# Replacements in a minibinder against an Alistipes methyltransferase

A helix-borne phenylalanine stands out at this site on the methylated-DNA--protein-cysteine methyltransferase of Alistipes, a surface it shares with a methionine, two alanines and two arginines. The binder is a 63-residue helical miniprotein. All structures and outcomes here are computed predictions, and no binding has been measured.

Target: MIRTLQLETPAGPVTVTASDDAVTGLRFGTESPEGAQPCREEEAGPLLRETARQLREYFAGERRTFTLPLAPHGSEFQKKVWAALRTIPYGETRTYRQIAEQIGHNLAFRAVGMANNRNPIGILIPCHRVIGYDGKMTGYAAGIGIKEQLLALETRR

Starting binder: QSFLDKFPDDIQLVLKRMSEEDYENFKEYIKKNIDPDDKDPDKWFEPSVEFLDQNDLMDLFPQ

Each round modifies the incumbent, the best design so far. Residues numbered up to 63 are the binder's; all higher numbers refer to the target.

## 1. D10L+F51W

Binder Asp10 forms a salt bridge with target Arg110, while Phe51 has no steady contact. D10L+F51W leaves predicted binding about as it is, and the incumbent stays. The variant cannot be placed reliably, so its contacts are unknown.

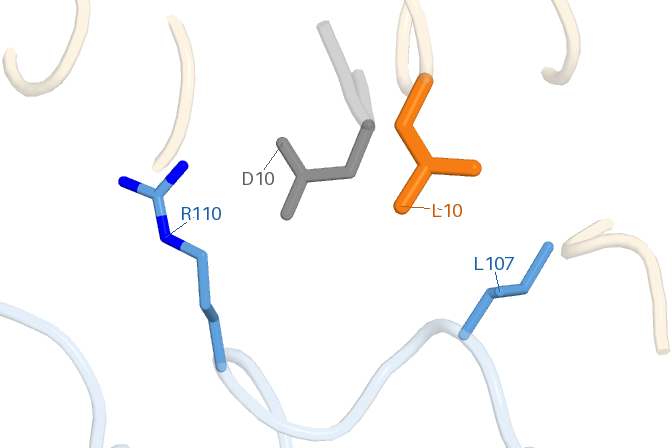
D10L beside Leu107 and Arg110, with the old side chain gray, the new one orange and target residues blue. The close-ups each come from a single predicted structure, whose polar contacts are dashed; the text follows the consensus of the predictions, so the two can differ.

## 2. E50Q+F61R

Here E50Q+F61R is examined, where Glu50 pairs with target Arg118 and Phe61 rests against Ala108. Predicted binding is diminished. No dependable pose emerges, but neutralizing the acid or putting a charge against alanine could each be costly.

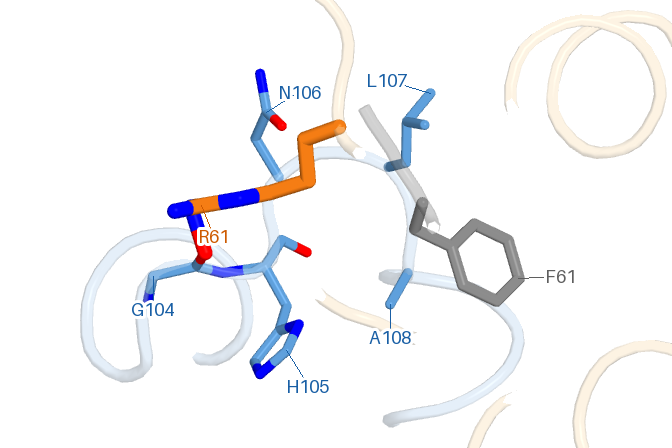
F61R with the target stretch from Gly104 to Ala108.

## 3. E46L+P62R

Glu46 lies against target Met114, and Pro62 against Leu107. According to the prediction, the E46L+P62R variant binds worse than the incumbent. Its placement is uncertain, leaving the loss unexplained.

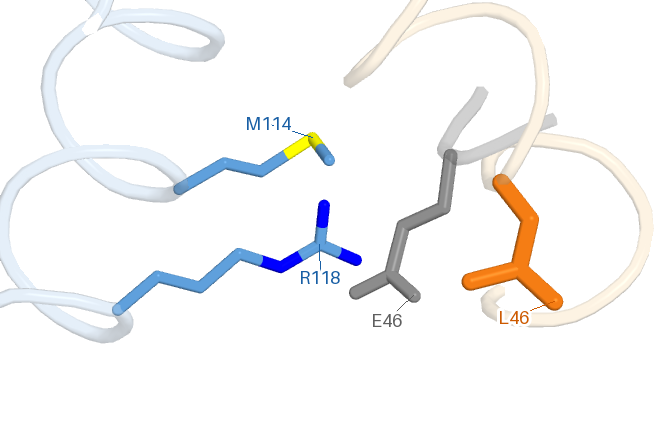
E46L overlaid on the earlier pose, near target Met114 and Arg118.

## 4. E46D+D53Y

On the binder's third helix, Glu46 touches target Met114 and Asp53 hydrogen-bonds to Ser75. In the computational screen, E46D+D53Y is predicted to strengthen binding, and the variant becomes the incumbent.

The binder shifts. Tyr53 nestles against target Glu76, Phe77, Lys80 and His105, while Asp46 and Asp42 both form salt bridges with Arg118. Phe45 gains Ala111, Val49 trades Met114 for Phe77, and Pro62 loses Leu107. Glu50 leaves Arg118 for the Ser75 region. The broad aromatic contact and the paired acids may both help, though neither replacement is tested alone.

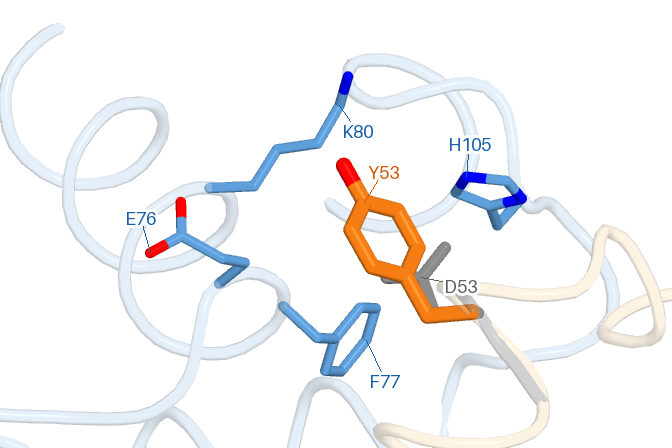
D53Y among target Glu76, Phe77, Lys80 and His105, with the earlier binder overlaid on the variant's pose.

## 5. D10N+E50V

Asp10 pairs with target Arg110. Glu50 now hydrogen-bonds to Ser75 and the backbone of Glu76 and Phe77. D10N+E50V greatly weakens predicted binding, and no trustworthy pose results. Valine's side chain cannot make those hydrogen bonds, a plausible cause, although Asn10 may contribute.

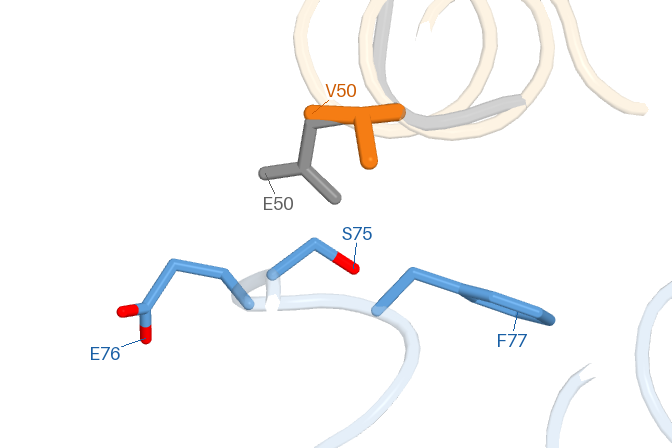
E50V overlaid on the earlier pose, beside target Ser75, Glu76 and Phe77.

## 6. D46E+E50T

This round examines D46E+E50T, altering the Asp46 bridge to target Arg118 and the Glu50 hydrogen-bond network. Modelled binding is diminished. Glu46 keeps the bridge and also lies against Met114 and Arg118, whereas Thr50 only grazes Ser75. The lost network is therefore the likelier cause.

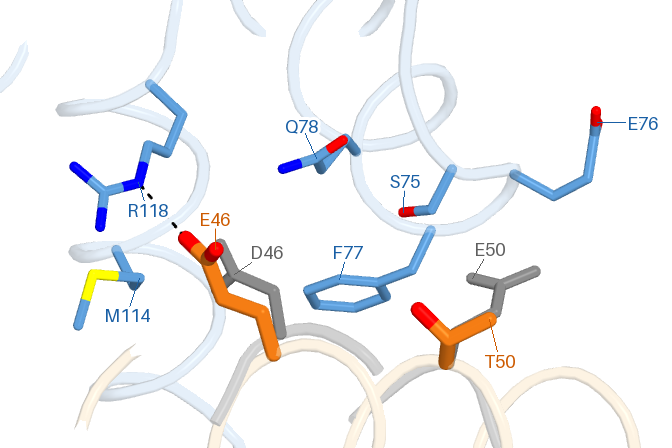
D46E+E50T with target Ser75 to Gln78, Met114 and Arg118.

## 7. E50S+Q63V

Glu50 engages target Ser75 to Phe77, and the terminal Gln63 rests on Leu107. According to the prediction, the E50S+Q63V variant binds far worse than the incumbent. Ser50 scarcely reaches Ser75, and Val63 only brushes Leu107. As with threonine, a short hydroxyl side chain seems unable to stand in for glutamate.

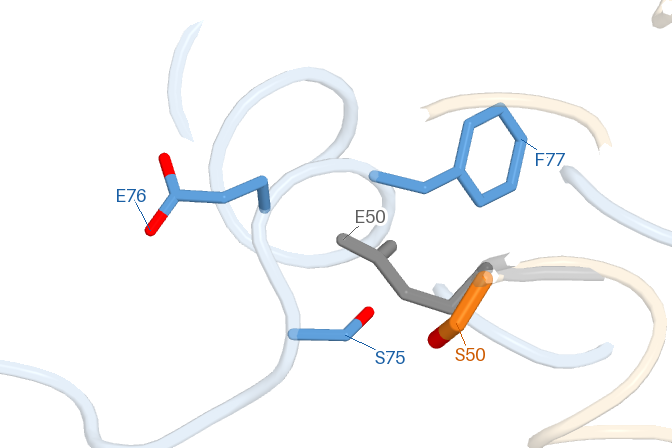
E50S beside target Ser75, Glu76 and Phe77.

## 8. D10L+K32E

Asp10, on the first helix, pairs with target Arg110; Lys32, on the second, has no steady contact. D10L+K32E is predicted to strengthen binding, and both replacements are carried forward.

Leu10 lies against Arg110 without the salt bridge. The backbones of binder Pro62 and Gln63 gain hydrogen bonds to that arginine, and Gln63 leaves Leu107. Leucine may suit the arginine's aliphatic stem while freeing its charged tip for the binder's tail. Glu32 makes no steady contact but could favor this basic site from a distance. D10L brings no gain in round 1, with a different partner and background, so the credit remains unresolved.

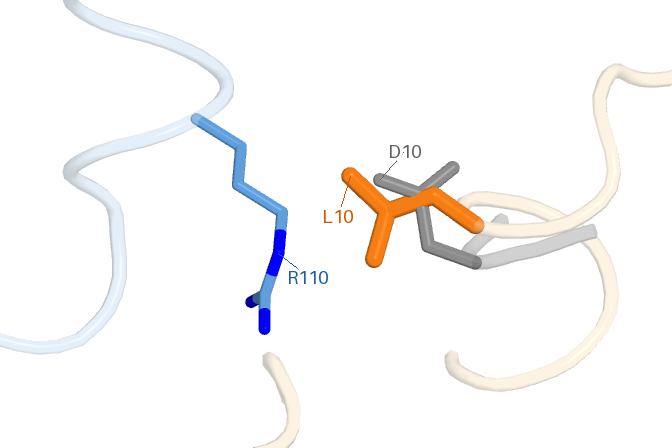
D10L beside target Arg110.

## 9. D42E+P62T

Asp42 bridges to target Arg118, and the Pro62 backbone bonds to Arg110. D42E+P62T sharply weakens computed binding. The pose is uncertain; a longer acid may fit poorly, or losing proline may loosen the tail.

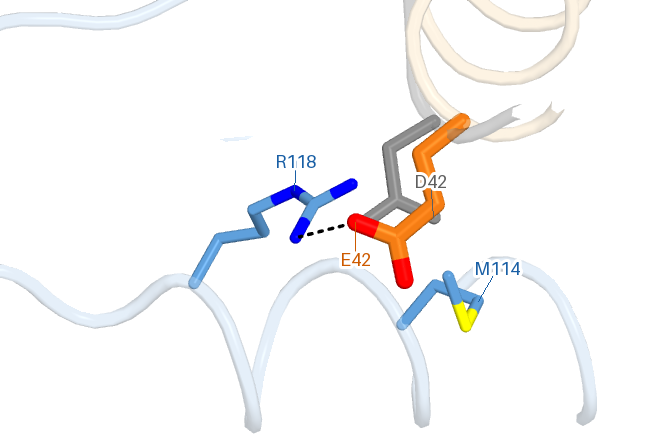
D42E near target Met114 and Arg118.

## 10. D46S+E50R

Here D46S+E50R replaces the acids facing target Arg118 and Ser75, respectively. Predicted binding is greatly diminished, with no reliable placement. Serine cannot keep a salt bridge, and arginine donates hydrogen bonds where glutamate accepts them, so both changes could hurt.

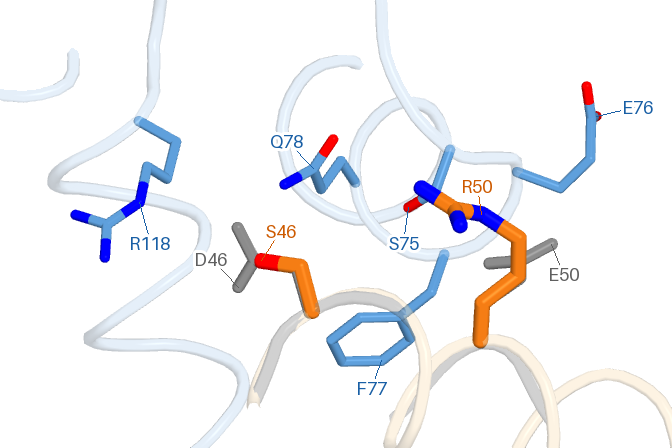
D46S+E50R overlaid on the earlier pose, with target Ser75 to Gln78 and Arg118.

## 11. L10W+V49I

Leu10 contacts target Arg110, and Val49 sits against Phe77 and Ala111. According to the prediction, the L10W+V49I variant binds worse than the incumbent. Both new residues keep those partners, but Phe45 loses Ala111 and Gln63 loses its bond to Arg110. Extra bulk at either position may displace neighboring contacts.

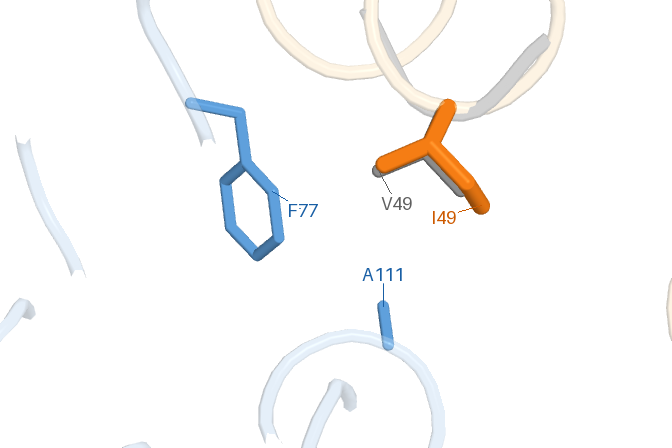
V49I with target Phe77 and Ala111.

## 12. L10E+Y53D

Leu10 meets target Arg110, while Tyr53 covers Glu76, Phe77, Lys80 and His105. In the screen, L10E+Y53D is predicted to weaken binding greatly. No pose is dependable, but exchanging the ring for a small acid near Glu76 probably hurts. The share of Glu10 cannot be separated.

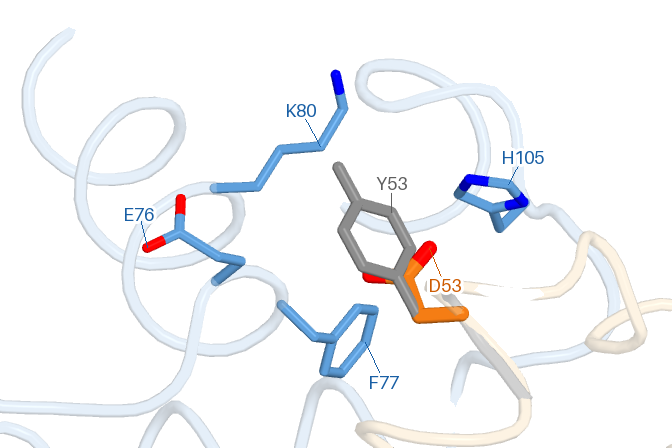
Y53D overlaid on the earlier pose, among target Glu76, Phe77, Lys80 and His105.

## 13. I34V+Y53F

Ile34 occupies a loop with no steady target contact, and Tyr53 covers the patch around Phe77. I34V+Y53F strengthens predicted binding and yields the new incumbent. Phe53 retains the same partners, suggesting that the hydroxyl is dispensable, and Val34 gains none. The contacts do not explain the improvement.

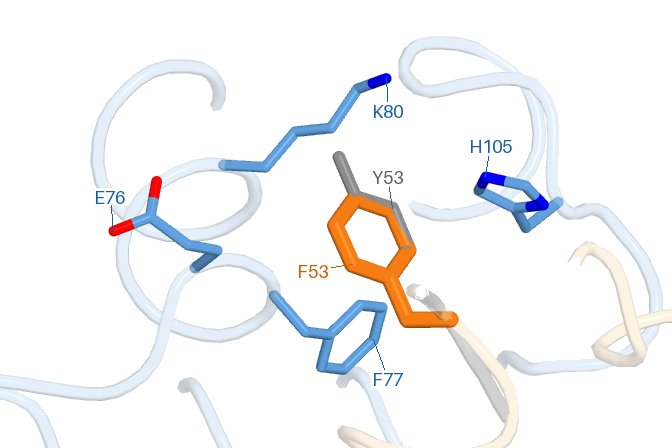
Y53F among target Glu76, Phe77, Lys80 and His105.

## 14. D42K+Q54S

Here D42K+Q54S is examined, where Asp42 pairs with target Arg118 and Gln54 just skims Glu76. Modelled binding is greatly diminished. The variant's placement is unclear, but repulsion between Lys42 and Arg118 is a reasonable inference.

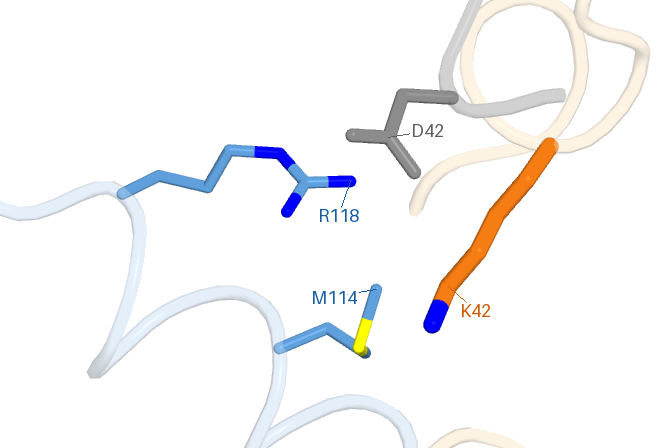
D42K overlaid on the earlier pose, near target Met114 and Arg118.

## 15. D56N+Q63P

Loop residue Asp56 has no steady contact, and the Gln63 backbone bonds to target Arg110. According to the prediction, the D56N+Q63P variant binds about as well as the incumbent, which is retained. Asn56 stays unengaged, while Pro63 lightly touches Leu107 and Phe109. The terminal hydrogen bond appears expendable.

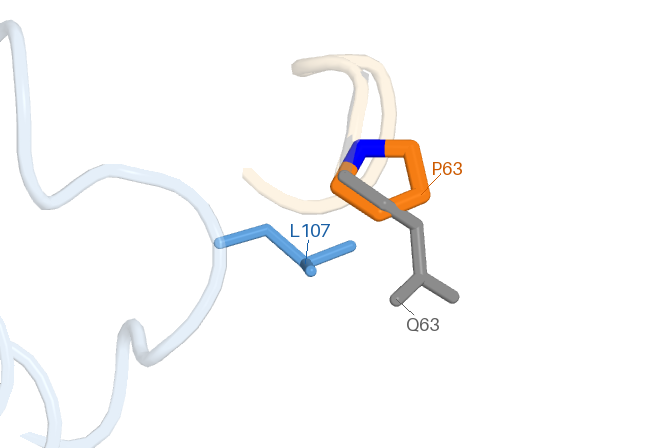
Q63P beside target Leu107.

## 16. D42Q+E50Y

Asp42 bridges to target Arg118, and Glu50 bonds to the segment from Ser75 to Phe77. D42Q+E50Y is predicted to weaken binding greatly, and no reliable pose is found. Glutamine lacks the charge for the bridge, and tyrosine probably fits poorly in the carboxylate's place.

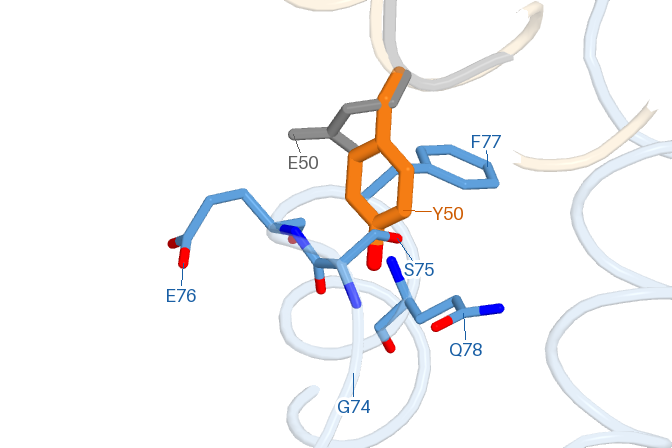
E50Y overlaid on the earlier pose, with target Gly74 to Gln78.

## The resulting design and the target's preferences

The best design comes from round 13 and carries D10L+K32E+I34V+E46D+D53F relative to the start. It is predicted to bind far better than the starting binder, with a confidently modelled interface.

Final binder: QSFLDKFPDLIQLVLKRMSEEDYENFKEYIKENVDPDDKDPDKWFDPSVEFLFQNDLMDLFPQ

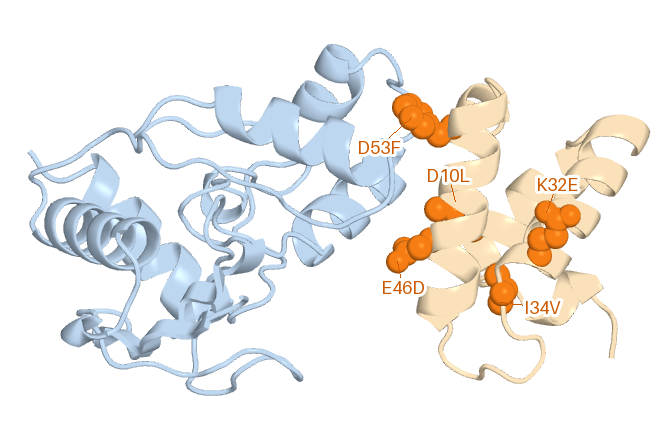
The final complex, with the target pale blue, the binder pale orange and side chains that differ from the start as orange spheres.

Because replacements come in pairs, preferences at single positions are inferred. The predictions favor an interface carried by the binder's third helix. It offers an aromatic ring at 53 against target Phe77 and its neighbors, glutamate at 50 reaching Ser75 and the adjoining backbone, and aspartates at 42 and 46 facing Arg118. Binder Phe45, Val49, Met58 and Phe61 add nonpolar cover across target Phe77, His105, Leu107, Ala108, Ala111 and Met114. Leu10 and the tail's backbone hold Arg110.

The predictions disfavor every variant that replaces Glu50 or Asp42, even the one that merely lengthens the acid at 42. They also argue against a small acid at 53 and against enlarging positions 10 and 49 together.